# A nanobody against arabinose O-acetyltransferase

Our target is arabinose O-acetyltransferase. The site we are looking at is largely helical, mixing charged and hydrophobic side chains, with neighbouring loops and strands contributing a pair of aromatic rings.

Here is the target sequence: MIKSEKAKMIAGELFNVYDPELVGERAIARQQVEAFNQLGETNPHKSQQIIKRLFGATGDKIEVHATFRCDYGYNLFVGEDFFANYDCVILDVAPIKIGKHCLLGPKVQIYSVNHPDDPQLRRNGAMGIGKSVNLGDDLWVGGGAIICPGVTLGNNVIVAAGSVVTKSFGDNVVVGGNPARVIREL

And here is the starting binder, a nanobody of 120 residues: DVQLVESGGGLVQPGGSLRLSCAASGDTSRIKRMGWYRQAPGKQRELVATILDEDFTIYADSVKGRFTISRDNAKNTVYLQMNSLRPEDTAVYYCNALYKEDRYGRGFYWGQGTLVTVSS

Predicted starting complex, target first:
Amino acid sequence: MIKSEKAKMIAGELFNVYDPELVGERAIARQQVEAFNQLGETNPHKSQQIIKRLFGATGDKIEVHATFRCDYGYNLFVGEDFFANYDCVILDVAPIKIGKHCLLGPKVQIYSVNHPDDPQLRRNGAMGIGKSVNLGDDLWVGGGAIICPGVTLGNNVIVAAGSVVTKSFGDNVVVGGNPARVIREL
Amino acid sequence: DVQLVESGGGLVQPGGSLRLSCAASGDTSRIKRMGWYRQAPGKQRELVATILDEDFTIYADSVKGRFTISRDNAKNTVYLQMNSLRPEDTAVYYCNALYKEDRYGRGFYWGQGTLVTVSS
């Protein structure tokens, strides 16, 4: 049985970004994202219904402010009481799991996709490789921070604004800088 | 789990019409969207149409204006009305449902496919 490009993407294997099924899946997410962003503050009940339908999982209480962008939506799983401020971008090519009571500042970026080092693989089908991101409960990510593919953060982690998180960190820390490191314990 | 059963495929002349149906059964309360994909001989599977609700439908450019997706919520059934059919619409048409995934559940279900052949 030949593995589909979608199956490779989800499994973290090298996959073809221009596969027609994947192009269609991103188009579905894009239209939902555009509808959400157009509604903005004018119809909060409908806009939050779009988010609940778009994300793979949410809790009952969720607050996402326009604008928001993602690749698929269905690979993004957030826990109860999730908050994302303006202009967050979450590239959910591989699963991105975020715990309960998490706060994202404005312009936070979370990536679960890389491209190969070899430029021929990038040229030939814009090949990608997924690396999941797992974020614990009670997270606060400062505005403008970037969380890179493959990162795991524990519970009660604060990411200082503007930081670039390239490594995993355990519970009860403040991390910051580019690349981010532990600033202090909580 | 969810089962999807397609029907309504067949042979039709160019310019003709067909109506496909996809009935969902099982634990349908967790379905987030339903839609249609197709795979022509020698080609990769591609999106045809998807429906989230009556006001939010998505069509591939190649079928816009000719195909209409609709949903009967009481029957957990989606339909694809295909008008002005062309030979390039020949394909196996698959129903797809996106199921609400938990950390350990399945995300996507596919029907068995129904063949549509458009030829003189």

Numbering runs sequentially along each chain rather than following an antibody scheme. Every structure and every shift in binding we discuss comes from computation, not experiment.

At the start, the binder's CDR1 and CDR2 reach target E25, I28, Q31, Q32 and R53. Its framework lies against target E21, G24, E25 and I28, and its CDR3 meets target K6 and Y74. Each trial alters the best design so far, which we call the working design, and is compared with it.

## Trial 1: R106Y

We begin in CDR3 with R106Y, and the modelled interaction gets stronger. The arginine has no settled partner, whereas the tyrosine rests against target G56, Y74 and F77 and hydrogen-bonds to the G56 backbone. A ring plausibly suits this aromatic patch, although contacts also shift elsewhere: binder R45, for example, loses its salt bridge to target E21. We carry R106Y forward.

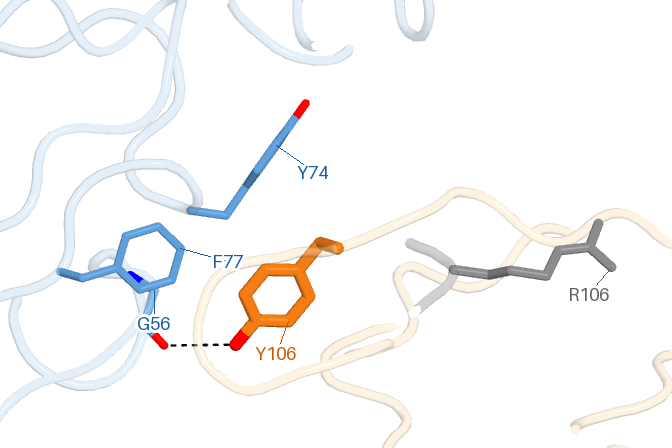
R106Y beside target G56, Y74 and F77, with the old side chain in gray laid onto the new pose, the new one in orange and target residues in blue. Only one of the repeated predictions is pictured each time, with dashes for its possible hydrogen bonds; a bond that most other predictions lack is treated as absent in the text.

## Trial 2: I58K

I58K, in CDR2, brings a large predicted loss. The isoleucine sits against target I28 and Q31; with lysine, the binder cannot be placed reliably. The likely problem is a charge pushed against a hydrophobic surface. We keep I58.

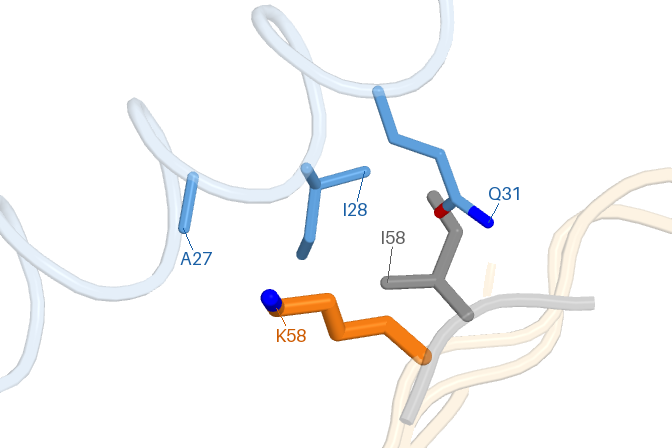
I58K with target A27, I28 and Q31.

## Trial 3: F56Q/Y104L

The double mutant F56Q/Y104L is expected to be a much weaker binder. In the working design, F56 of CDR2 covers target Q32 and A35, while Y104 of CDR3 lies on target F77 and K97. The mutant has no dependable pose to inspect, and with two rings removed together, we cannot assign blame. Both mutations are dropped.

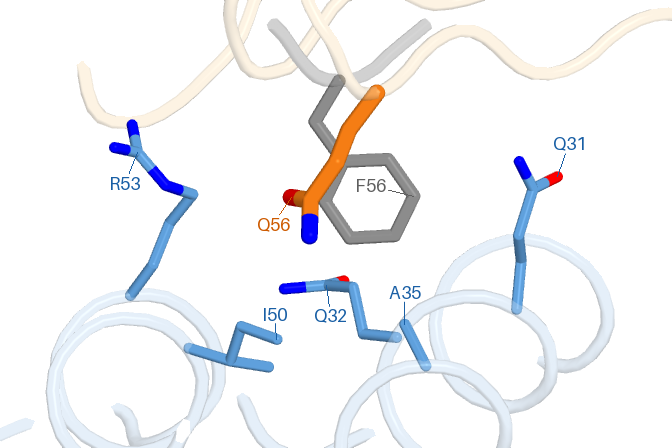
F56Q with target Q31, Q32, A35, I50 and R53.

## Trial 4: Y104T/Y106K

With Y104T/Y106K, predicted binding stays about the same. That is surprising, because both tyrosines touch the patch around target F77 and neither replacement holds a steady contact. Binder R45 regains its salt bridge with target E21, which may compensate. The working design keeps its tyrosines.

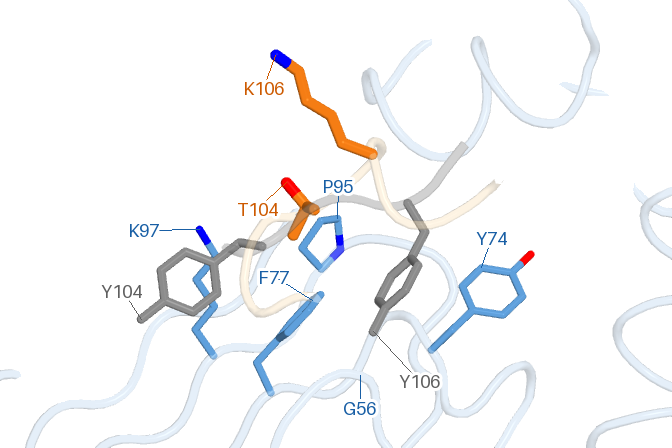
Y104T/Y106K with target G56, Y74, F77, P95 and K97.

## Trial 5: D53T/Y106F

D53T/Y106F leaves the modelled interaction essentially unchanged. In CDR2, threonine still touches target R53 but gives up the aspartate's salt bridge. Phenylalanine keeps the contacts with target G56, Y74 and F77 but has no hydroxyl for the hydrogen bond. Neither polar link seems essential, and we adopt neither mutation.

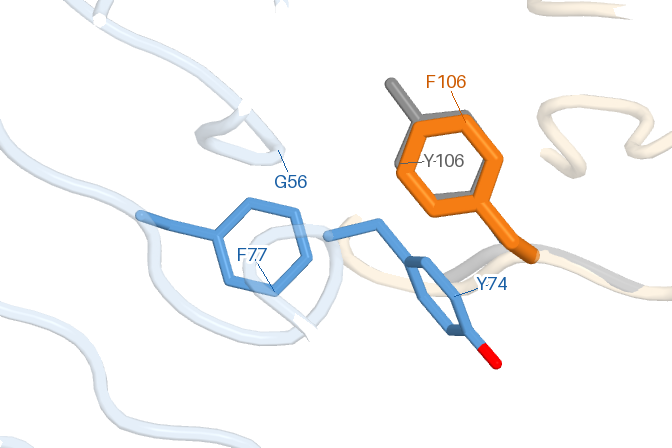
Y106F with target G56, Y74 and F77.

## Trial 6: G105S

Next comes G105S in CDR3, a predicted gain. Glycine and serine both merely graze target F77, so the contacts don't explain it. Perhaps serine, with less backbone freedom, steadies the loop. G105S joins the working design.

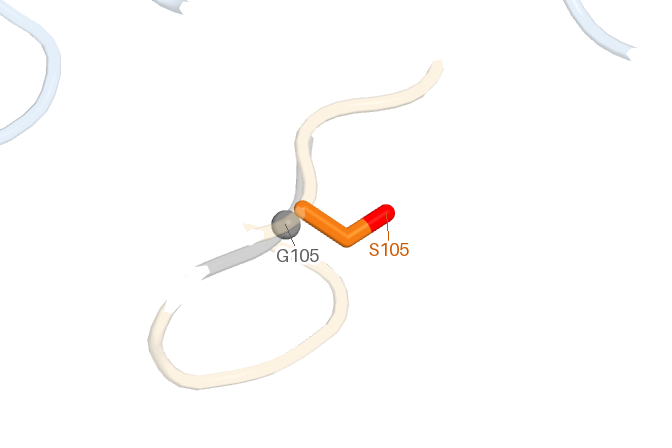
G105S, with no target residue near enough to be drawn.

## Trial 7: R33L

With R33L in CDR1, the modelled interaction gets much weaker. Leucine still meets target I28 but cannot form the arginine's salt bridge to target E25. Binder L47 and T50 also come away from I28, and binder Q44 from target P20. The cost may reflect both the missing charge and this wider rearrangement. R33 stays.

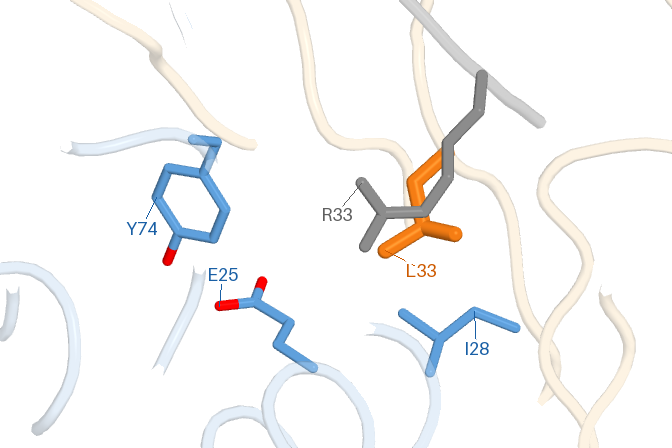
R33L with target E25, I28 and Y74.

## Trial 8: I58V

I58V is expected to bind about as well as the working design. Valine is one carbon smaller, yet reaches the same target residues, I28 and Q31. Set beside the lysine result, this suggests that hydrophobic character matters more here than exact size. We stay with isoleucine.

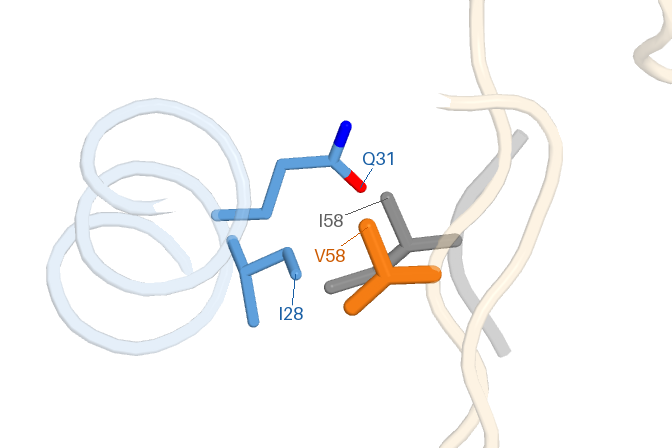
I58V with target I28 and Q31.

## Trial 9: L52M/S105L

L52M/S105L gives neither a predicted gain nor a loss. In CDR2, methionine keeps the leucine's contact with target Q32 and adds target R53. Binder position 105 remains peripheral, now brushing target I10 as well as F77, so serine's hydroxyl is probably not essential. Neither mutation goes forward.

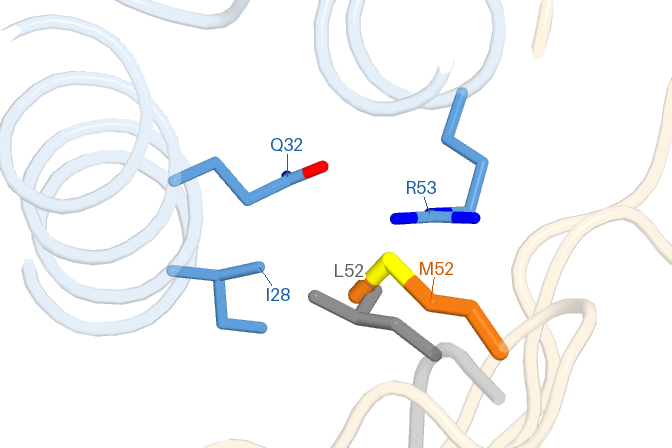
L52M with target I28, Q32 and R53.

## Trial 10: Y59D/L98P

For Y59D/L98P, we see a large predicted loss. Binder Y59 in CDR2 only skims target Q31, while L98 in CDR3 leans on target Y74; neither replacement keeps a stable contact. Proline could distort CDR3, and aspartate could unsettle CDR2, but this trial cannot separate the two. We discard both.

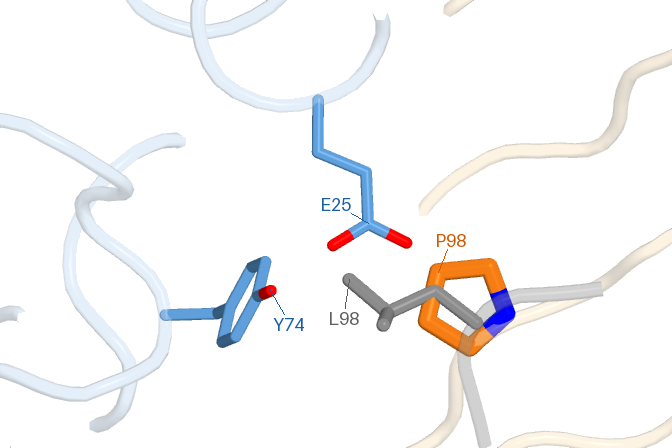
L98P with target E25 and Y74.

## Trial 11: F56V/Y104L

F56V/Y104L makes the modelled interaction far weaker. Valine touches target R53 instead of the phenylalanine's partners, Q32 and A35, while leucine preserves the tyrosine's contacts with target F77 and K97. That points toward binder position 56, but Y104L accompanies both substitutions there, so it remains a suspect. The working design stands.

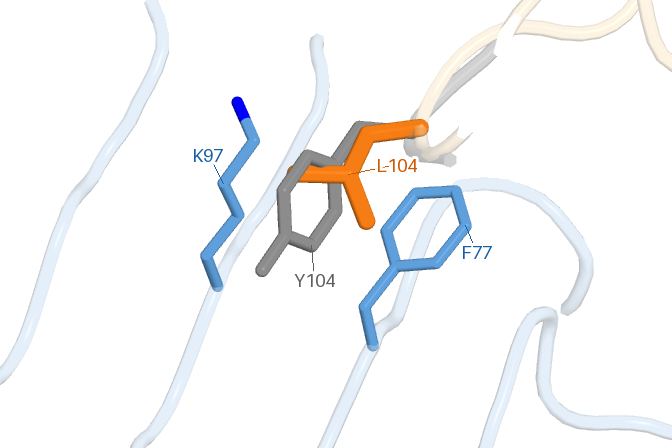
Y104L with target F77 and K97.

## Trial 12: K32R

K32R, in CDR1, makes little difference to predicted binding. The lysine hydrogen-bonds to the backbone of target R53 and F55, and arginine adds the backbone of target K52. Either long, positive donor seems to serve, and we retain lysine.

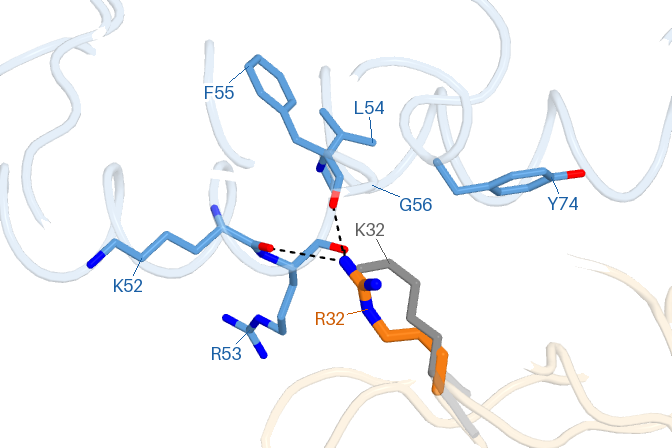
K32R with target K52, R53, L54, F55, G56 and Y74.

## Trial 13: R103E/F108A

Back in CDR3, R103E/F108A is expected to be a much stronger binder. Position 103 reverses its charge but only grazes target F77 either way. The phenylalanine presses on target K6 and E25, whereas alanine lightly touches target K6 and E21. Framework Y37 also gains a contact with target G24.

These contacts don't readily explain so large a change. Removing a bulky ring from charged surroundings may help the binder settle, or the charge reversal may improve the electrostatics. We carry both mutations forward without knowing which is responsible.

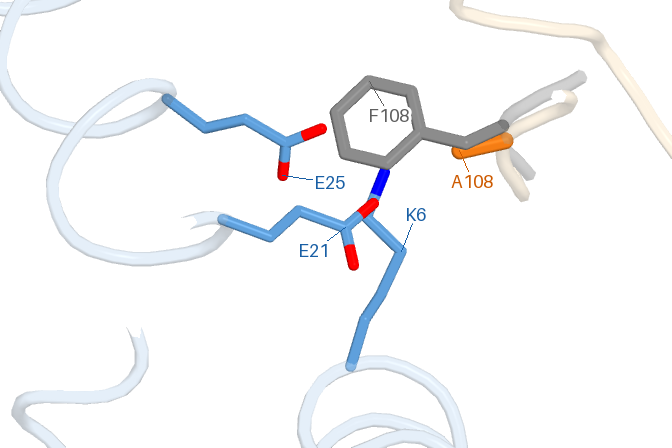
F108A with target K6, E21 and E25.

## Trial 14: Y106R

Y106R restores the starting residue, at a large predicted loss. This time arginine does reach target Y74 and F77 and hydrogen-bonds to the target G56 backbone, but it lacks the tyrosine's close fit against G56. Binder K32 also loses its bonds to the backbone of target R53 and F55. The ring may help seat the neighbouring interface, and we keep it.

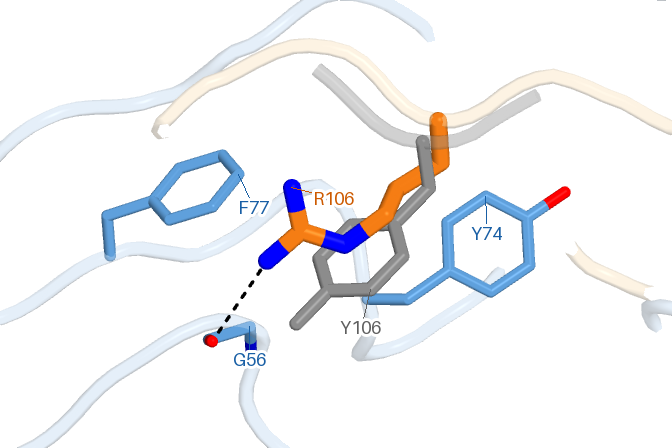
Y106R with target G56, Y74 and F77.

## Trial 15: R33I

With R33I, the modelled interaction gets weaker. Both side chains touch target I28, and in this working design the arginine shows no salt bridge to lose. As with leucine, binder L47 leaves target I28 and binder Q44 leaves target P20, suggesting that arginine helps position the framework. We set R33I aside.

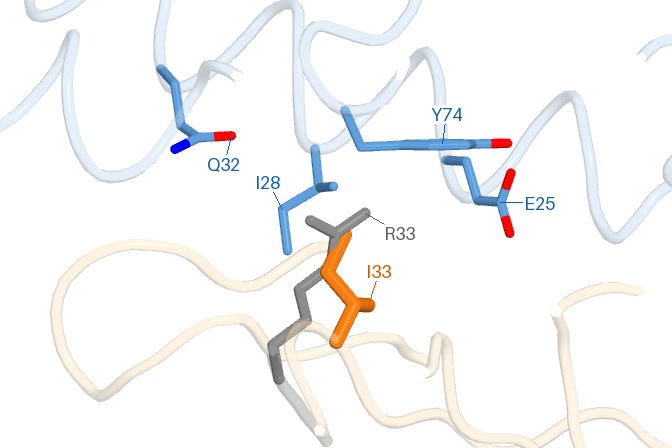
R33I with target E25, I28, Q32 and Y74.

## What this target wants from a binder

The best design overall is R103E/G105S/R106Y/F108A. Its interface is confidently modelled, and it is expected to be a much stronger binder than our starting point.

Here is its sequence: DVQLVESGGGLVQPGGSLRLSCAASGDTSRIKRMGWYRQAPGKQRELVATILDEDFTIYADSVKGRFTISRDNAKNTVYLQMNSLRPEDTAVYYCNALYKEDEYSYGAYWGQGTLVTVSS

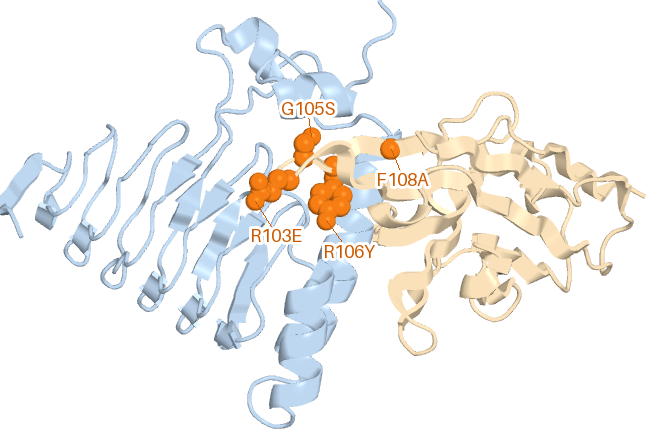
The whole final complex, with the target in pale blue, the binder in pale orange and side chains that differ from the start as orange spheres.

So what do the predictions favor? Around target I28, they favor a cluster of binder R33, L47, T50 and I58, with arginine at 33 and a branched hydrophobic residue, isoleucine or valine, at 58. Binder position 32 can offer lysine or arginine to the target backbone at R53 and F55.

On the patch formed by target G56, Y74 and F77, they favor tyrosine over arginine at binder position 106, with phenylalanine apparently tolerated. The neutral Y104T/Y106K result warns us that a ring is not the only solution. Nearby in CDR3, they prefer serine to glycine at 105, and E103 with A108 as a pair.

Finally, the predictions argue against lysine at binder position 58, leucine or isoleucine at 33, and the pair Y59D/L98P. They also disfavor replacing binder F56 alongside Y104L, so the cautious choice keeps F56 against target Q32 and A35, Y104 against target F77 and K97, and L98 against target Y74.